The target is a CheW-like domain-containing protein from Burkholderiaceae.

Target sequence: MLFLVFELDGERYALDAREIVRVLPLQPVRAFAGTPPYIAGVIDHEGAPVPVIDMAMLALGRPARMLMSTRLVLVDDNAPAASNVVSAAGESVPPRRIALLLECATRTQTLAPEAFAEAGIATPEARWLGPVARDAHGFVQWVKVGQLLDERVRALLFPDPPTWRDAASGNVSPTGRAP

Starting minibinder sequence: GEEEERRELIDEIIEALGDDFEPLLEYAGEEELEDMSEDELFDFYIHVVAAIEEGTMTEDELFDRYFN

Co-folded model of the target and the binder:
């Protein structure tokens, strides 16, 4: 399996390349209030707002350093809710996208999935920490993209469409009464 | 340095395409790759290698994504 490898304070992390939609140029991130500190803000990608996760803030409690090795990586948030999210009008909701701000994101590495082993310790506040592999340079930890956001934060970043849109199309209830 | 890493990445892309996606070399030759940004090169490298190793994209899908 191909992984994008990034580093936070010398610790290596692996992101499954199959989850990577695109490596984006660094660009200004528009902050917005009411989000946890590790939500750096939003970017505009192809006309859609995309929330940005600062991985240094998430893991270490400090802002990512904006260096030449720092990358902005667009991924699919394929958490279980993405396939089950249906609007009040019954419309399918497209897969959600998030961007990851990653320090030292300069290397790829091919690792067998079998080289990874579960850490054996549950960390409810860091469920995104997946299994660990060892190579000649030490440990590398698999990042579980679908576990980066808890359900409360997802609801904040990806609210359901308002039901008034259905009323404008001829549906009856101004209160958004759904079955 | 950075210039050396960029040159190595371009050379790796060309080698990978020649092994498995030779028709794409018409569109992603050395001159075309040198015009890409570092982020575009890294993105292209990741998706080319993943297509070869994991079958994530076909040749036509790579062409449509990067050259259409």
């Amino acid at each position: 399996m191909l992984f994008l490898v990034f580093e936070l304070d010398g610790e290596r992390y692996a992101l499954d390349a199959r989850e990577i939609v695109r490596v984006l140029p660094l660009q200004p991130v528009r902050a917005f209030a009411g989000t946890p500190p590790y939500i750096a803000g939003v970017i505009d990608h192809e006309g859609a707002p995309v929330p940005v996760i600062d991985m240094a803030m998430l893991a270490l409690g400090r802002p990512a350093r904006m260096l030449m090795s720092t990358r902005l990586v667009l991924v699919d948030d394929n958490a279980p809710a993405a396939s089950n999210v249906v609007s009040a009008a019954g419309e399918s909701v497209p897969p959600r996208r998030i961007a990851l701000l990653l320090e030292c994101a300069t290397r790829t590495q091919t690792l067998a999935p079998e080289a990874f082993a579960e850490a054996g310790i549950a960390t409810p506040e860091a469920r995104w920490l997946g299994p660990v592999a060892r190579d000649a340079h030490g440990f590398v930890q698999w990042v579980k993209v679908g576990q980066l956001l808890d359900e409360r934060v997802r609801a904040l970043l990806f609210p359901d469409p308002p039901t008034w849109r259905d009323a404008a199309s001829g549906n009856v209830s101004p209160t958004g009464r759904a079955p | 340095g950075e210039e050396e890493e960029r040159r190595e990445l371009i050379d790796e892309i060309i080698e990978a395409l020649g092994d498995d996606f030779e028709p794409l070399l018409e569109y992603a030759g050395e001159e075309e790759l040198e015009d890409m940004s570092e982020d575009e090169l890294f993105d292209f490298y990741i998706h080319v290698v993943a297509a070869i190793e994991e079958g994530t994209m076909t040749e036509d899908e790579l062409f449509d994504r990067y050259f259409n």

All structures and binding outcomes here are computational estimates, and none has been measured.

How does the mutant D39M/H47V, in binder helix 4, compare with the starting design, the first reference?

Prediction: It ranks worse. In the reference, D39 forms a salt bridge with target R71, and H47 hydrogen-bonds to the backbone of target I20. Neither hydrophobic replacement can make such bonds, which may explain why the mutant cannot be placed reliably.

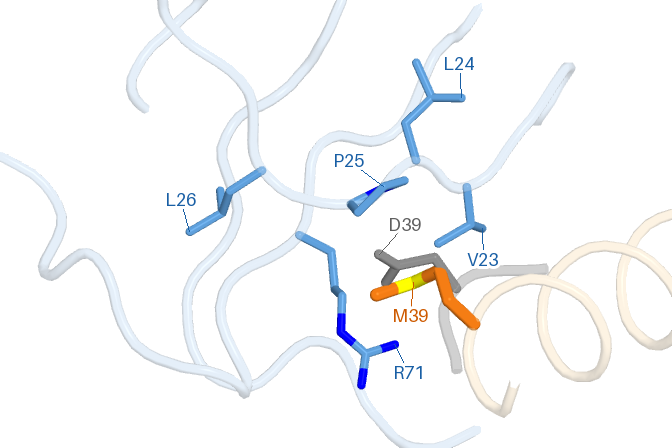
D39M near target L24 and R71, with the old side chain gray, the new one orange and target residues blue. The close-ups each come from a single predicted structure, whose polar contacts are dashed; the discussion ignores those that don't recur across predictions.

What does S37P/D43S do, in helix 4 and the loop before it?

Prediction: It is predicted to improve binding and becomes the reference. Position 37 makes no steady contact either way. S43 keeps aspartate's hydrogen bond to the target's V23 backbone but leaves R22. Binder D39 and F42 now reach V23, and E38 pairs with target R71. The smaller serine may let the helix settle closer, though proline could also contribute.

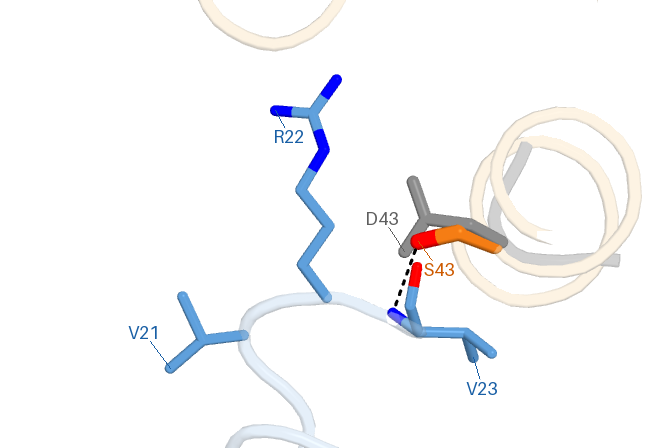
D43S beside target V21, R22 and V23.

How does V49A/E54I, further along helix 4, fare?

Prediction: The modelled interaction gets weaker. Alanine only grazes target L2, which valine rested against. I54 lies against target R18 but lacks glutamate's salt bridge to it, contact with M1 and hydrogen bond to the L2 backbone. Both substitutions probably loosen the hold around L2.

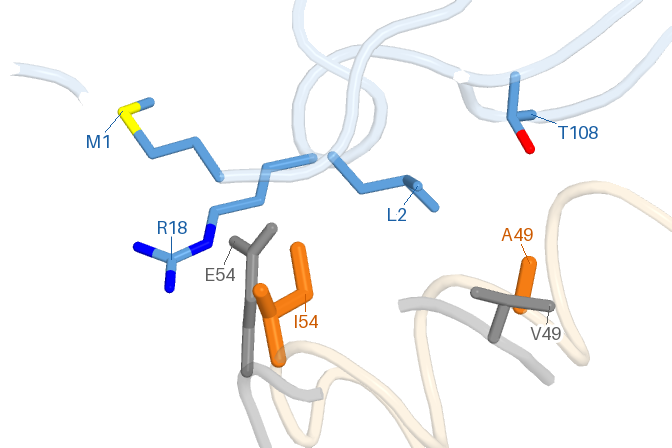
V49A/E54I with target M1, L2, R18 and T108.

What follows from A50M/Y66P, in helices 4 and 5?

Prediction: The mutant is far less likely to bind, by the model, and its placement is uncertain. A50 sits just within reach of target L2 and A17, so methionine may crowd them. Proline removes the ring that lies against target R22 and could distort helix 5.

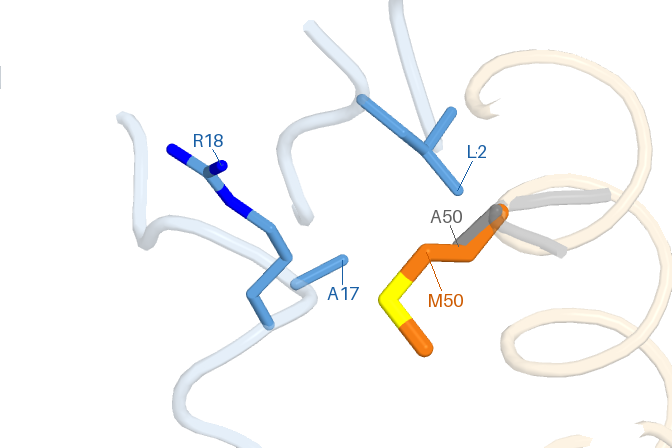
A50M near target L2, A17 and R18.

How does D39E/H47T compare?

Prediction: It ranks far worse, with no dependable bound structure. Glutamate keeps the charge but may be too long for D39's place among target V23, L24, P25 and R71. Threonine may be too short to bond to the target's I20 backbone. Either could be responsible.

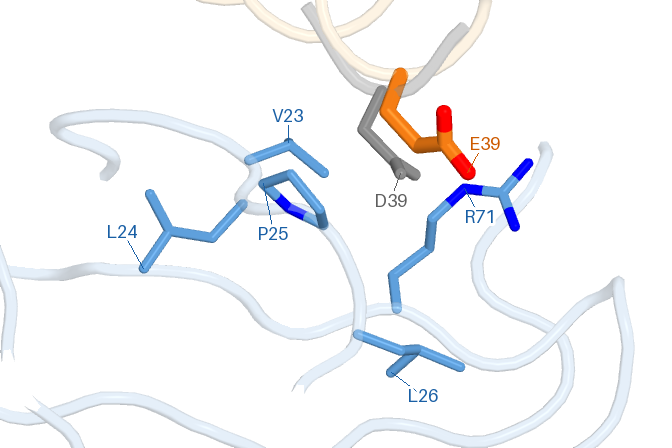
D39E near target V23, L24, P25 and R71.

What is the effect of E53Y/R65V, in helices 4 and 5?

Prediction: It is expected to reduce affinity. E53 hydrogen-bonds to target T110, whereas tyrosine finds no steady partner. R65 hydrogen-bonds to target R22 and the V21 backbone, while valine merely brushes R22. Binder H47 picks up a bond to V21, apparently too little to compensate.

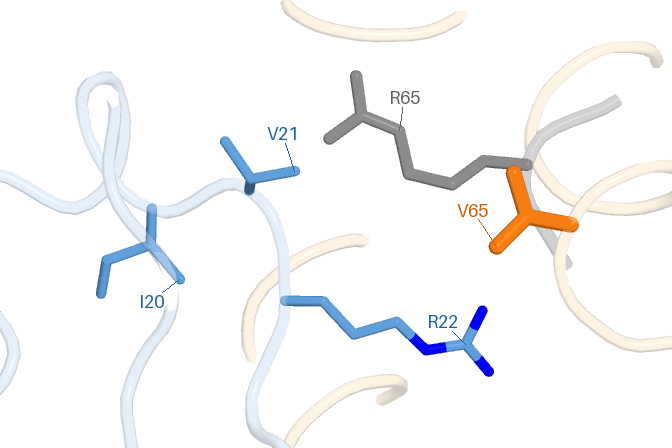
R65V beside target I20, V21 and R22.

How does E2V/V49N, in helices 1 and 4, perform?

Prediction: It ranks about the same, so the reference stays. V2 makes fuller contact with target M68, and N49 remains against target L2 while adding a hydrogen bond to T108. These gains may be offset as binder D39 and E54 lose their salt bridges to target R71 and R18.

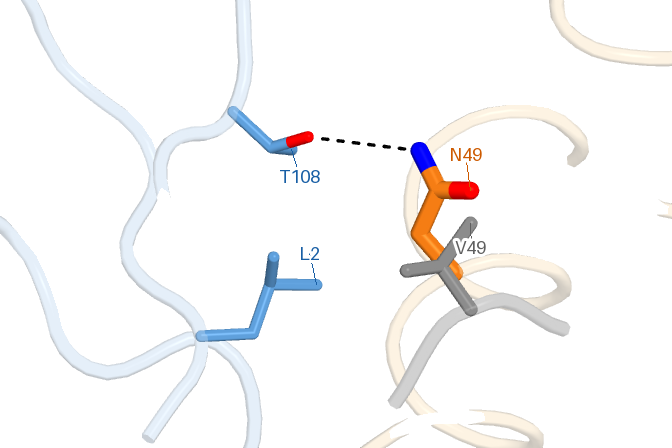
V49N between target L2 and T108.

What happens with F42N/S43I, in helix 4?

Prediction: It is predicted to impair binding severely, and no trustworthy complex emerges. F42 nestles among target L4, V23, R71, T106 and T108, a surface that small, polar asparagine probably cannot cover. Isoleucine also removes the hydroxyl of S43 and adds bulk beside target V23.

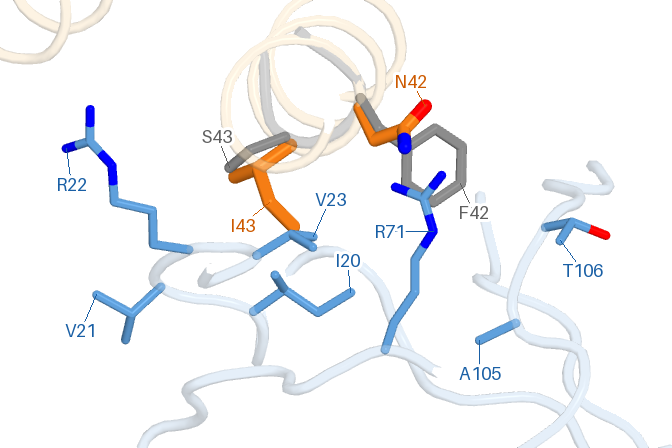
F42N/S43I overlaid on the reference pose, with target V23, R71 and T106.

Where does E2Q/R65K rank?

Prediction: It ranks better and becomes the reference. Q2 rests against target M68, which glutamate scarcely reached. K65 keeps both the bond to the target's V21 backbone and the backbone hydrogen bond with R22. The contacts explain little, since V2 also reached M68 without an overall gain.

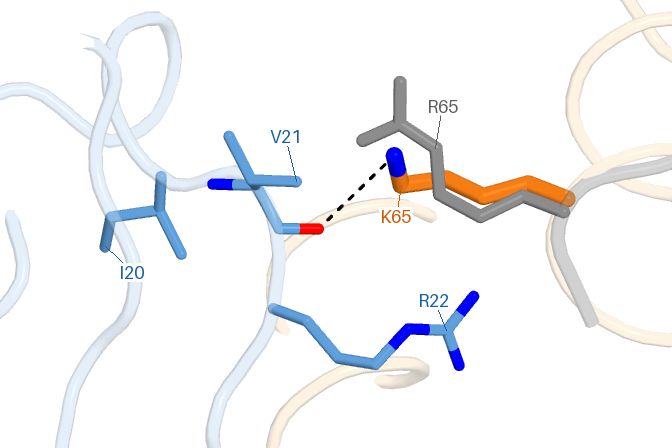
R65K beside target I20, V21 and R22.

What does E38W/F42Q do in helix 4?

Prediction: The modelled interaction gets much weaker. W38 leans on target R71 in place of a salt bridge, and binder D39 loses its bridge too. Q42 hydrogen-bonds to target R71 and the A105 backbone but gives up L4, T106 and T108. Polar bonds seem a poor exchange for the ring's broad packing.

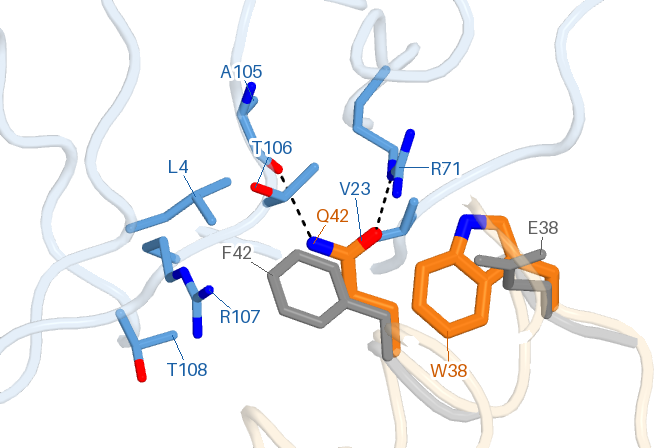
E38W/F42Q with target L4, R71, A105 and T106.

How does F42Q/K65I fare?

Prediction: This mutant ranks far worse. Q42 makes the same exchange of packing for hydrogen bonds, and I65 loses lysine's bonds to target V21 and R22. With E38 intact here, the shared F42Q is the likeliest cause of both drops.

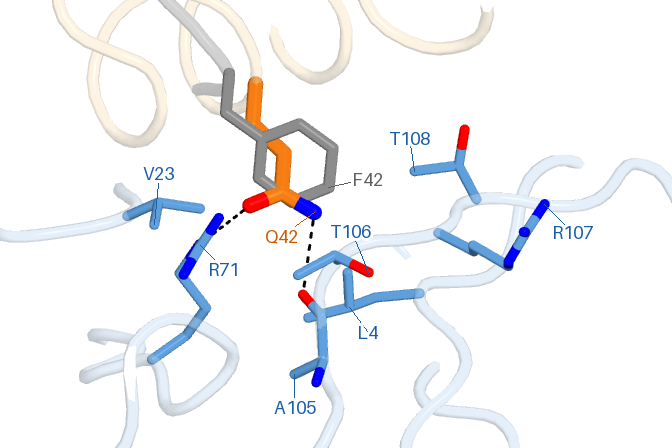
F42Q with target L4, V23, R71 and A105.

What about F42D/E54Y?

Prediction: It is expected to reduce affinity sharply, and the binder has no reliable position. Aspartate puts a charge where the ring covered target L4 and T106, probably at a steep cost. Tyrosine replaces a glutamate that contacts target M1 and L2, but its own effect cannot be read here.

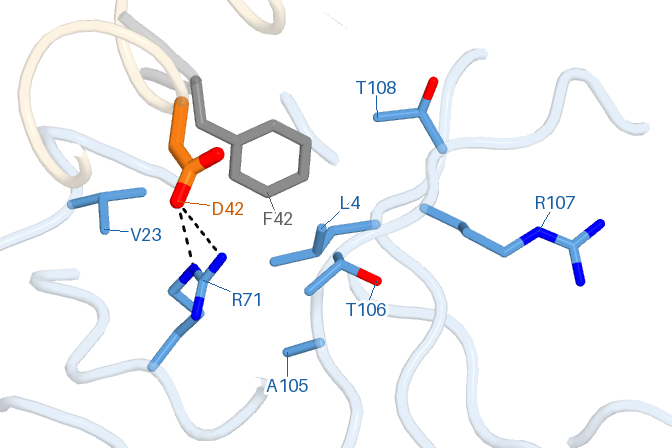
F42D with target L4, R71, T106 and T108.

What is the effect of E40D/K65I, in helices 4 and 5?

Prediction: Modelled binding is essentially unchanged, and the reference stays. D40 forms a salt bridge with target R22, which glutamate hardly reached. I65 keeps the backbone hydrogen bond with R22 but loses the bond to target V21. Either the effects cancel or lysine is dispensable.

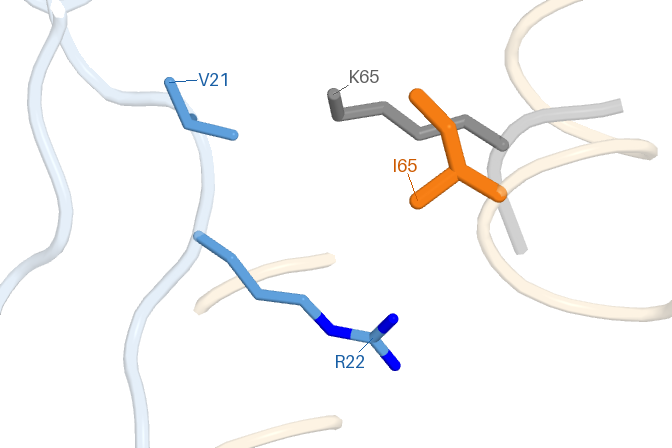
K65I beside target V21 and R22.

How does E54K/Y66T compare?

Prediction: By the model, it is much less likely to bind, and its pose is unresolved. Lysine cannot accept E54's hydrogen bond from the target's L2 backbone, and it may repel nearby R18. Threonine removes the ring lying against target R22.

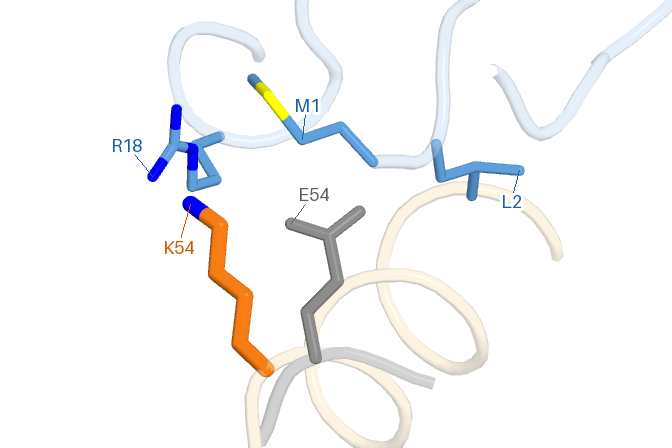
E54K overlaid on the reference pose, with target M1, L2 and R18.

What follows from Q2E/K65E?

Prediction: It is predicted to impair binding. E2 slips back from target M68. E65 gains a salt bridge with target R22 but loses the bond to the V21 backbone, probably because a carboxylate cannot donate to a carbonyl. Matching charges evidently does not guarantee a gain.

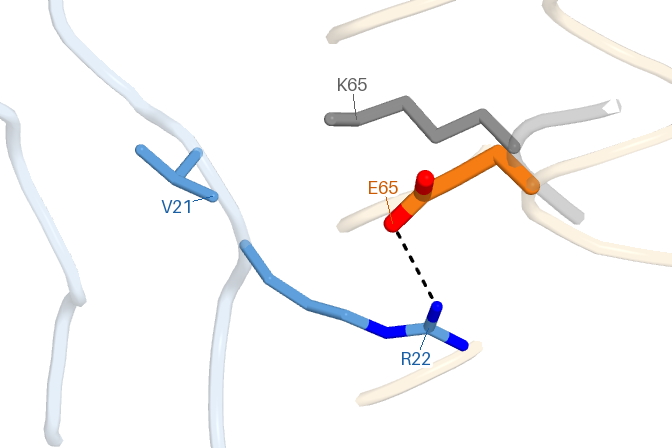
K65E beside target V21 and R22.

How does V49L/E54Y perform?

Prediction: It is expected to enhance affinity and becomes the reference. The longer L49 reaches target T108 as well as L2. Y54 preserves the hydrogen bond to the L2 backbone and lays its ring against L2 and R18, although binder E53 loses its bond to target T110. Fuller packing plausibly explains the gain, and the result points to F42D as the problem in F42D/E54Y.

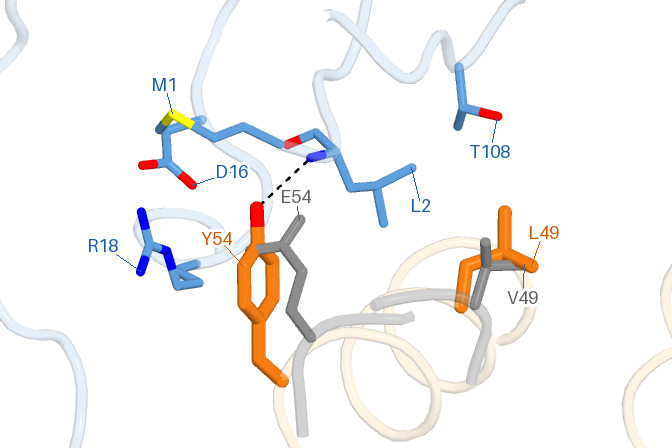
V49L/E54Y with target M1, L2, R18 and T108.

This mutant is the best overall. It carries E2Q/S37P/D43S/V49L/E54Y/R65K and ranks far better than the start, with a confidently predicted interface.

Final sequence: GQEEERRELIDEIIEALGDDFEPLLEYAGEEELEDMPEDELFSFYIHVLAAIEYGTMTEDELFDKYFN

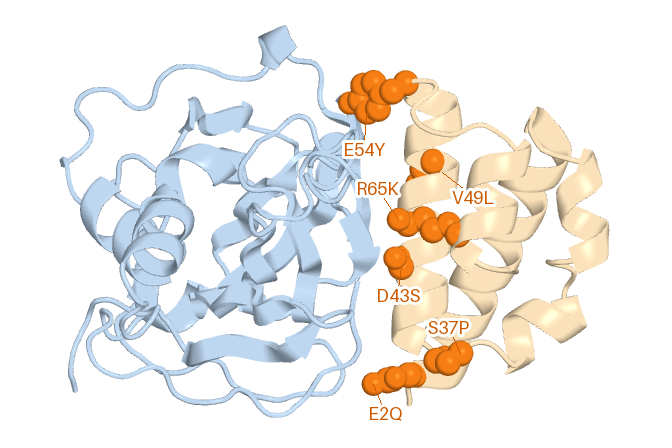
The final complex, with the target pale blue, the binder pale orange and the substituted side chains as orange spheres.

The predictions favor an interface carried mainly by binder helix 4, though substitutions came in pairs and individual roles are inferred. The clearest preference is for the large hydrophobic ring of F42 against target L4, R71 and A105 to R107. Beside it, acidic E38 and D39 pair with target R71, while small S43 and H47 hydrogen-bond to the target backbone at V23 and I20.

Around target L2, the model favors leucine at binder position 49 together with tyrosine at 54, which both packs and hydrogen-bonds. In helix 5, it favors K65 bonding to the target's V21 backbone and Y66 against R22, although position 65 tolerates some change. Q2 adds a contact with target M68.

The predictions argue most strongly against polar or charged residues at binder position 42. Mutants that replace D39 and H47, remove Y66, add bulk at 43 or 50, or put lysine at 54 or glutamate at 65 also rank worse. A new salt bridge or hydrogen bond is unlikely to help if it costs broad packing or an existing bond to the target's backbone.